# A nanobody against PTS sugar transporter subunit IIB

The binder covers a surface of PTS sugar transporter subunit IIB where two helices end beside several loops and the start of the chain. Hydrophobic and aromatic side chains lie there among acidic ones.

Target sequence: MLKVVTVCGMGVGTSLIMKMTVEKALERIDVKANVEHWDMGTVESQSADLIVTTRDFEKNFKDREDVVFLDNPVDEESAEEKLRIYFEERE

Starting nanobody: QVQLQESGGGLVQAGGSLRLSCAASGTDRFPLRFGWYRQAPGKERELVASIVLTNRTRYADSVKGRFTISRDNAKNTVYLQMNSLKPEDTAVYYCAVRLLGGVPGRGEYDYWGQGTQVTVSS

This is the structural model for those sequences.
Amino acid sequence: MLKVVTVCGMGVGTSLIMKMTVEKALERIDVKANVEHWDMGTVESQSADLIVTTRDFEKNFKDREDVVFLDNPVDEESAEEKLRIYFEERE
Amino acid sequence: QVQLQESGGGLVQAGGSLRLSCAASGTDRFPLRFGWYRQAPGKERELVASIVLTNRTRYADSVKGRFTISRDNAKNTVYLQMNSLKPEDTAVYYCAVRLLGGVPGRGEYDYWGQGTQVTVSS
Repeated sequence: MLKVVTVCGMGVGTSLIMKMTVEKALERIDVKANVEHWDMGTVESQSADLIVTTRDFEKNFKDREDVVFLDNPVDEESAEEKLRIYFEERE
Repeated sequence: QVQLQESGGGLVQAGGSLRLSCAASGTDRFPLRFGWYRQAPGKERELVASIVLTNRTRYADSVKGRFTISRDNAKNTVYLQMNSLKPEDTAVYYCAVRLLGGVPGRGEYDYWGQGTQVTVSS
């Protein structure tokens, strides 16, 4: 099962919303995945297949290719497009 | 380290069918894209089909309607169903994989299999 992890620094409420946004986006593009929210400490000590975060964390994930950055963690349509581009390698 | 094991090749009469399989092992990284390529004697290796995680596929024009690529993510395996085979399909077929979080500088695919021979007799 593909393991997708969301990372958000704004607290539990925003983290849950971002997790739900990513879950809905992945469903829309027919990618089956487990989506979990992790804090930065967990990300640094454990592995996932893909990290989805916001641009506020861009420097924390510099030089990584297993990361997708969202501009807006509640925008399902934008998240869908970014994830589709990533998984289809349309850049 | 990472290994791609092709199987299912062989000798078949024109009009027949074969199903190729390729399993990826030796890595914790999830396959992003699988591809099947073929190389006939004296020719360059050419794309036959590819499939990404969204199940979007691409096919060479010469195989459209006859070949079907699919994947089983639980088994890290890609398949190529080849129907209505023709003598010009005779080639060594290679599977290839691009893994999530790819290795910089490896081009479009990270690893290649050793190949399986498909021979279509007239």

Numbering runs sequentially along each chain and follows no antibody scheme. All structures and outcomes here are computed, so experiments could show different effects on binding.

At the start, the binder's CDR1 loop rests Phe30 on the target's Leu2 and Asp49, and Leu32 on Phe87 and Glu89. CDR2 meets the target's Ile29, Phe87 and Glu88, while Leu100 in CDR3 lies against its Tyr86. The binder's Arg33 and Arg98 form salt bridges with target Glu89, and Arg56 forms one with Glu88. Every substitution below is in the binder, and each candidate is made from the running best and compared with it.

## Candidate 1

What happens with F30L, L32G, R33S and L100M?

Prediction: The calculation strongly disfavors the set. No reliable pose emerges, so the new contacts are unknown. The substitutions remove a ring from the target's Leu2, a side chain from its Phe87 and a positive charge from its Glu89, and they alter the residue facing Tyr86. Any of these could contribute.

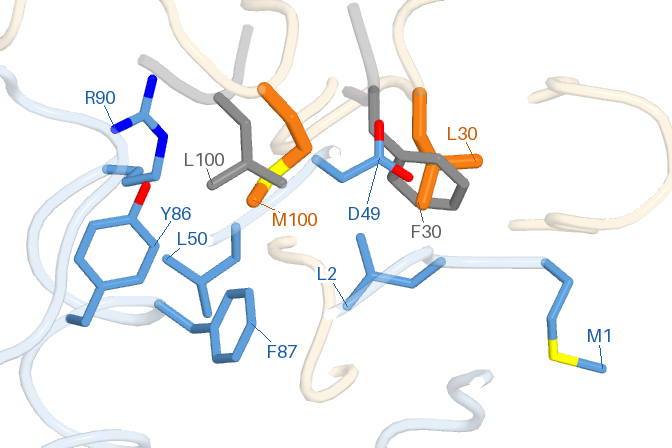
L100M and F30L near the target's Leu2, Asp49 and Tyr86, with old side chains gray, new ones orange and target residues blue. Throughout, dashed lines are the polar contacts of just the one model drawn; a bond that most other predictions lack is treated as absent in the text.

## Candidate 2

How do F30V, P31I, R98L and G102S fare together?

Prediction: They are strongly disfavored. The binder shifts, and although its Val30 still meets the target's Leu2 and Asp49, Ile31 finds no steady partner, just as the proline found none. Ser102 gains a backbone hydrogen bond to target Arg90. Both salt bridges to target Glu89 disappear, one through R98L and the other from the unchanged Arg33, which may outweigh the new contacts.

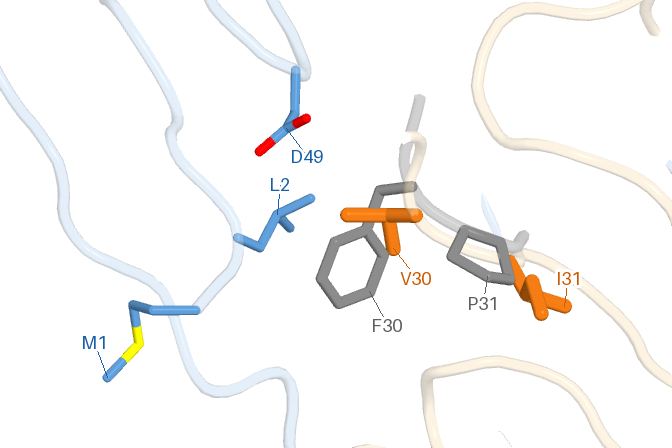
F30V and P31I with the target's Met1, Leu2 and Asp49.

## Candidate 3

What follows from F30V, L32Q, R33S and R98A?

Prediction: This candidate is strongly disfavored, and the binder cannot be placed with confidence. Both arginines that paired with the target's Glu89 are gone, and two hydrophobic CDR1 contacts are altered. Lost charge pairing is a plausible cause, but the effects cannot be separated.

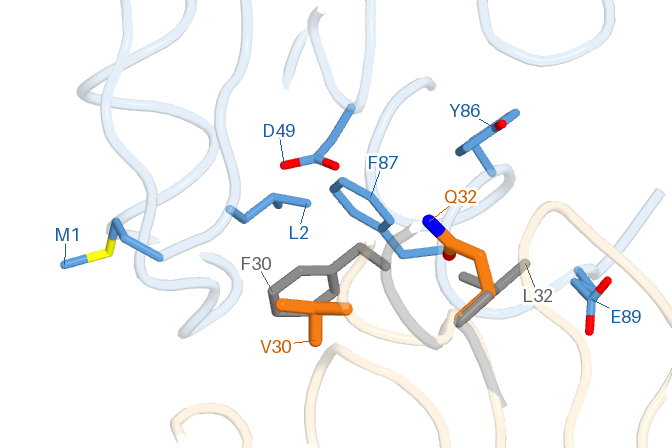
L32Q and F30V laid onto the earlier pose, near the target's Leu2, Asp49, Phe87 and Glu89.

## Candidate 4

What is the effect of D28N, F30I, T54Y and R56N?

Prediction: The result is strongly disfavored, with no dependable pose. In the running best, Asp28 only grazes the target's Asp49, whereas Thr54 hydrogen-bonds to target Glu88 and Arg56 forms a salt bridge with it. A bulky tyrosine and a neutral asparagine may disrupt that pairing, though the loss of the binder's Phe30 could matter as much.

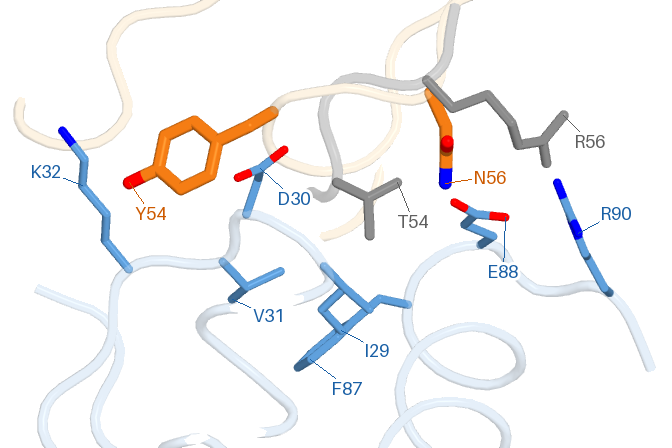
T54Y and R56N laid onto the earlier pose, near the target's Ile29, Glu88 and Arg90.

## Candidate 5

What does F30V do alone?

Prediction: The calculation strongly disfavors it. Valine keeps contact with the target's Leu2 but loses Asp49, which the binder's Leu100 now touches. A short, branched side chain probably covers this patch less well than a broad ring.

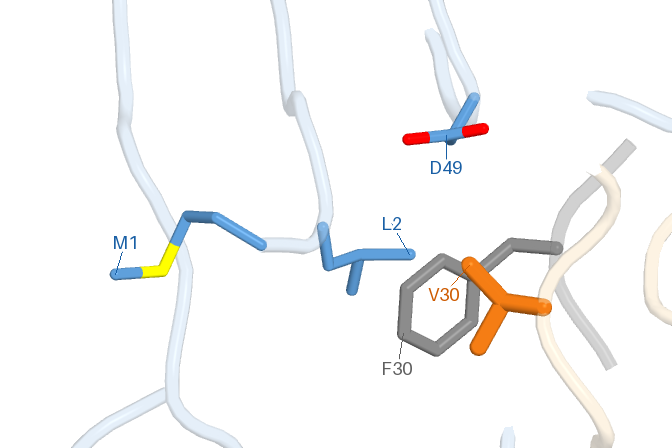
F30V beside the target's Met1, Leu2 and Asp49.

## Candidate 6

How does L100V in CDR3 compare?

Prediction: It is disfavored. Both leucine and valine lie against the target's Tyr86, so the contacts offer no clear explanation. Valine is one carbon shorter and may fit less snugly in this setting.

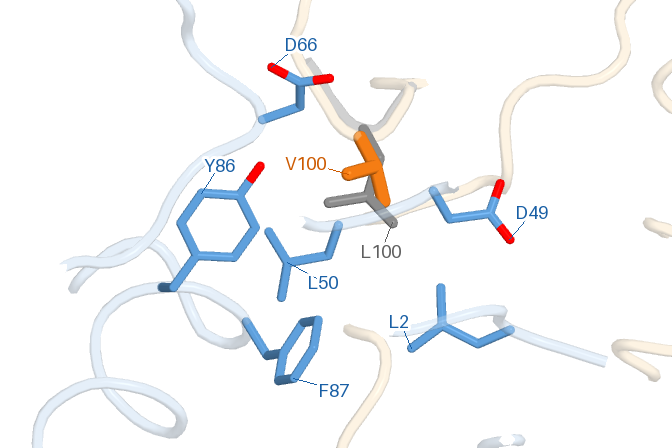
L100V with the target's Asp49, Tyr86 and Phe87.

## Candidate 7

What does F30I do alone?

Prediction: Isoleucine is strongly disfavored. It retains both target partners, Leu2 and Asp49, and the binder's Leu100 also reaches Asp49. Taken with the valine result, this suggests that touching the same residues is not enough, and that phenylalanine's size or flat shape matters.

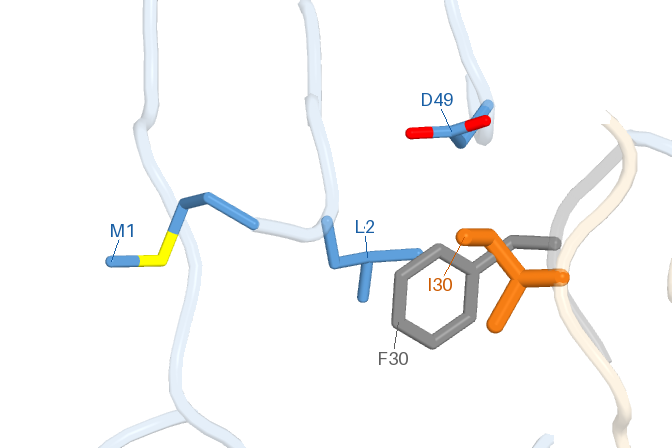
F30I beside the target's Met1, Leu2 and Asp49.

## Candidate 8

What happens with L32K in CDR1?

Prediction: The calculation strongly disfavors lysine here. It forms a salt bridge with the target's Glu89 and touches Tyr86, but gives up leucine's contact with Phe87. New CDR3 contacts with target Asp49, Arg64 and Glu65 do not make up the difference. Since two binder arginines already serve Glu89, another positive charge may be worth less than contact with Phe87.

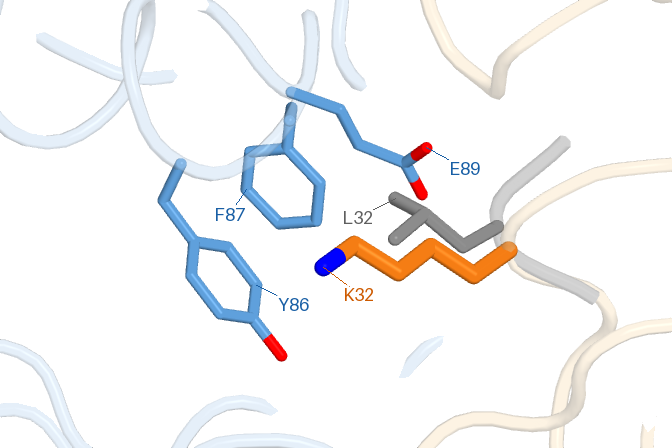
L32K among the target's Tyr86, Phe87 and Glu89.

## Candidate 9

How do L32N, V103R, P104L and R106P fare together?

Prediction: The set is favored and becomes the running best. Asn32 gives up the target's Glu89 but stays against Phe87, and its amide adds a hydrogen bond to that residue's backbone. Arg103, where valine had no steady contact, hydrogen-bonds to the backbone of target Asp63 and rests on Glu65. Leu104 and Pro106 have no lasting target partners.

Elsewhere, the binder's Asn55 gains a hydrogen bond to target Asp30, and Thr54 and Leu100 reach Phe87, while Val52 leaves Glu88. The added hydrogen bonds may explain the gain, but no single substitution can be credited. All four are carried forward.

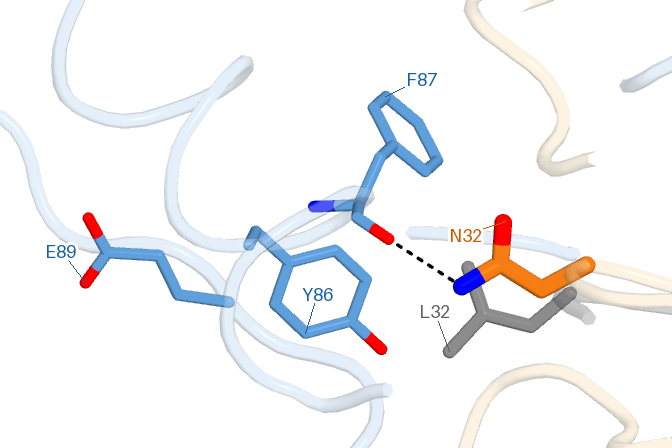
L32N among the target's Tyr86, Phe87 and Glu89.

## Candidate 10

What does F30V do in this new background?

Prediction: It is disfavored, though less severely than before. The binder's Phe30 now spans the target's Met1, Leu2 and Asp49, and valine loses Met1. The larger ring again appears to cover the start of the target chain better.

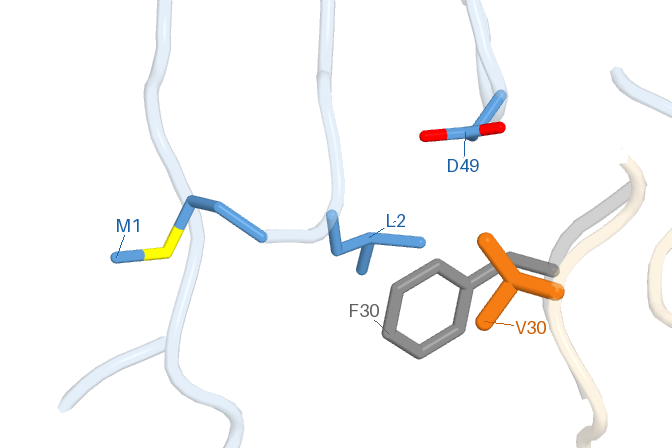
F30V with the target's Met1, Leu2 and Asp49.

## Candidate 11

What comes of R33Y, T54L, G102H and G107H?

Prediction: The calculation strongly disfavors them and settles on no trustworthy pose. Of the replaced residues, Thr54 is the most engaged, touching the target's Ile29, Val31 and Phe87 and hydrogen-bonding to Glu88. Leucine has no hydroxyl for such a bond. The other three positions have little or no target contact in the running best, but their new rings could also disturb the loops.

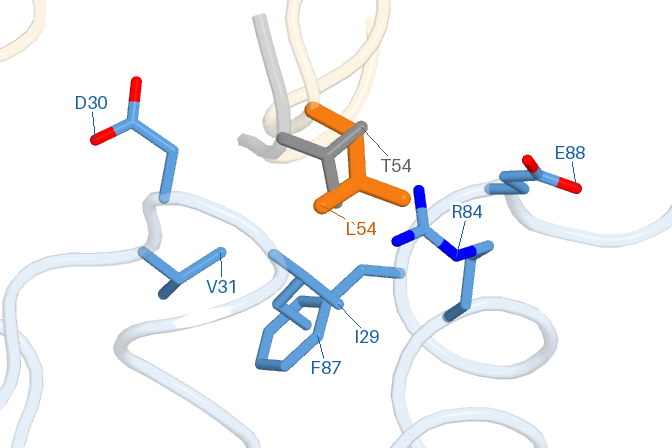
T54L near the target's Ile29, Val31, Phe87 and Glu88.

## Candidate 12

How does L100F compare?

Prediction: It is strongly disfavored. The ring adds the target's Leu2 and Asp49 to leucine's partners, Tyr86 and Phe87, but the binder shifts. Despite new polar contacts elsewhere, its Asn32 loses both the hydrogen bond and the packing with target Phe87. The extra bulk seems to push the binder out of a better arrangement.

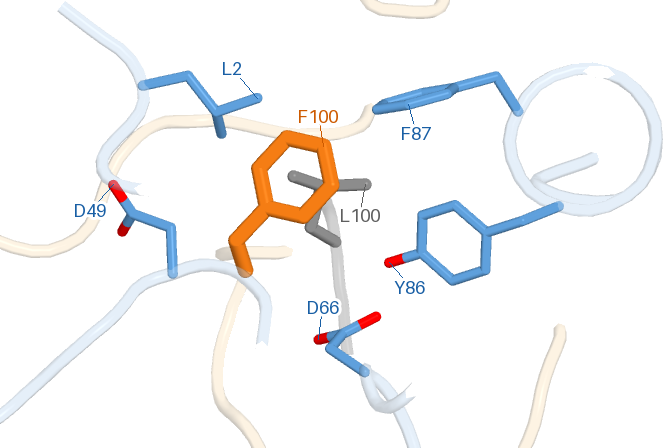
L100F among the target's Leu2, Asp49, Tyr86 and Phe87.

## Candidate 13

What does G102S do alone?

Prediction: Serine is favored by the calculation and joins the running best. Glycine brushes the target's Glu65 and Arg90, and serine brushes only Glu65, so contacts do not explain the gain. Serine may restrict the flexibility of CDR3.

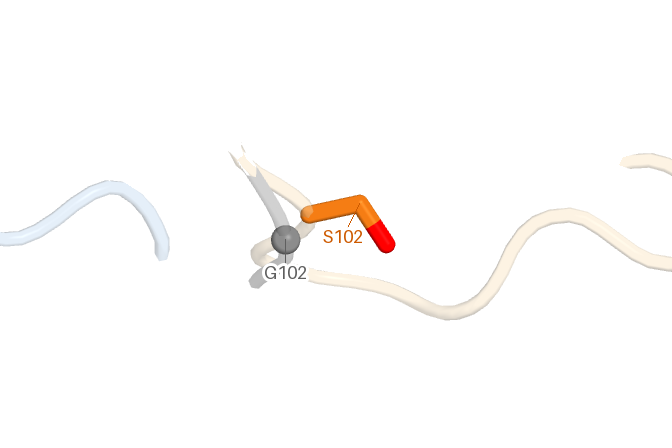
G102S, with no target residue close enough to be drawn.

## Candidate 14

What happens with F30N, L53M, L100F and S102T?

Prediction: The combination is strongly disfavored, and its pose is uncertain. It puts a small polar residue where a ring covered the target's Met1 and Leu2, changes two leucines that meet target Phe87, and enlarges the serine near target Glu65. L100F has already fared poorly alone, but its share here is unknown.

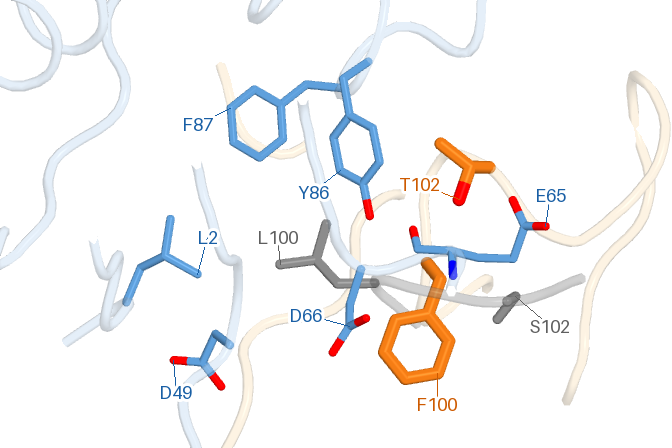
L100F and S102T laid onto the earlier pose, near the target's Glu65, Tyr86 and Phe87.

## Candidate 15

How do T54Y, N55D, R98P and S102M fare?

Prediction: The calculation strongly disfavors this set and gives no convincing placement. Asp55 would bring a negative charge to the target's Asp30, where asparagine made a hydrogen bond. Proline cannot keep Arg98's salt bridge with target Glu89, and tyrosine may crowd the site of the binder's Thr54. Met102 replaces a residue with only marginal contact. The cause cannot be isolated.

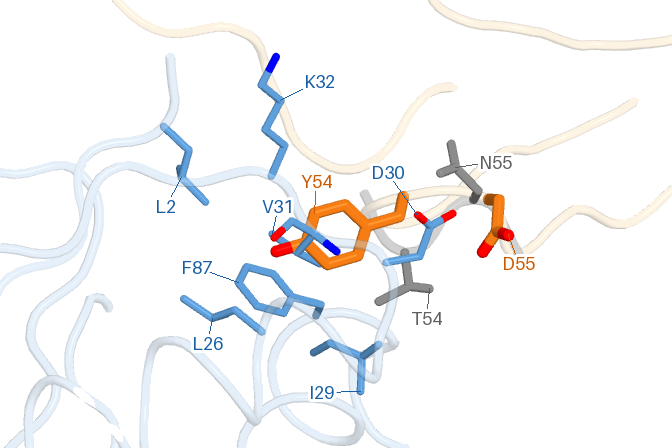
T54Y and N55D laid onto the earlier pose, near the target's Ile29, Asp30 and Phe87.

## Candidate 16

What is the effect of L100V with G105P?

Prediction: The pair is favored, and both enter the running best. Val100 keeps the target's Tyr86 and trades Phe87 for Asp49. Pro105, like glycine, makes no steady contact but may stiffen CDR3. The binder's Arg29 gains a salt bridge with target Asp66, despite approaching the like-charged Arg64, while Phe30 and Thr54 lose some packing. L100V alone was disfavored in the starting design, so its effect may depend on the proline or on the earlier substitutions.

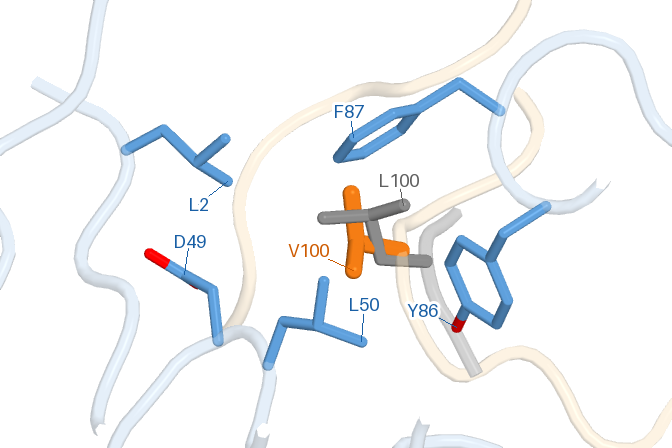
L100V with the target's Asp49, Tyr86 and Phe87.

## Candidate 17

What does L53M in CDR2 do alone?

Prediction: Methionine is disfavored. It keeps leucine's contacts with the target's Leu2 and Phe87 and adds Val31, but the binder's Arg29 loses its salt bridge with target Asp66. The longer side chain may nudge the interface enough to cost more than it adds.

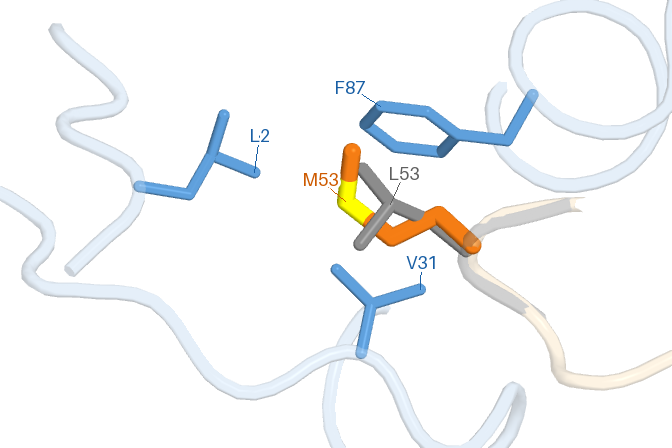
L53M among the target's Leu2, Val31 and Phe87.

## Which design is best overall?

Candidate 16 is strongly favored over the starting design, and its interface is predicted with confidence. It carries L32N, L100V, G102S, V103R, P104L, G105P and R106P.

Final sequence: QVQLQESGGGLVQAGGSLRLSCAASGTDRFPNRFGWYRQAPGKERELVASIVLTNRTRYADSVKGRFTISRDNAKNTVYLQMNSLKPEDTAVYYCAVRLVGSRLPPGEYDYWGQGTQVTVSS

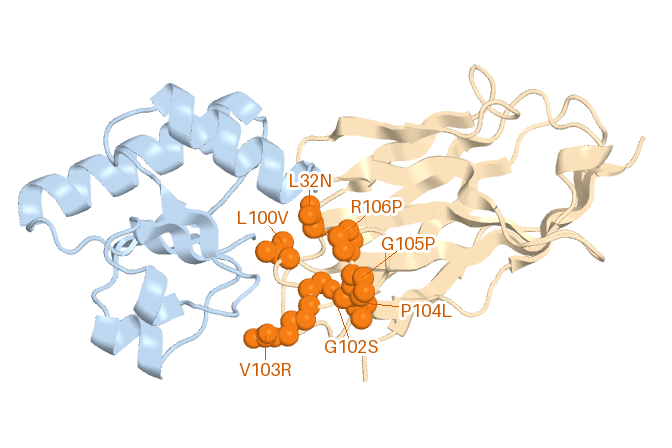
The final complex, with the target pale blue, the binder pale orange and side chains that differ from the start as orange spheres.

## What does this target want from a binder?

The predictions favor a hydrophobic core of contacts. Phenylalanine at binder position 30 covers the target's Met1 and Leu2, leucine at 53 meets Leu2 and Phe87, and a modest aliphatic residue at 100 lies on Tyr86. At binder position 32, the favored designs have an asparagine that both touches target Phe87 and hydrogen-bonds to its backbone.

Around this core, the best design answers target acids with binder arginines: Arg29 for Asp66, Arg56 for Glu88, and Arg33 and Arg98 for Glu89. Its Thr54, Asn55 and Arg103 hydrogen-bond to the target's Glu88, Asp30 and Asp63 backbone, respectively. These positions were never changed singly, so their individual worth is inferred. Serine is favored over glycine at binder position 102, with almost no direct contact.

The predictions argue against smaller branched residues at binder position 30, lysine at 32, methionine at 53 and phenylalanine at 100. They also disfavor the sets that replace several contact residues at once, and extra contacts that come at the expense of existing ones.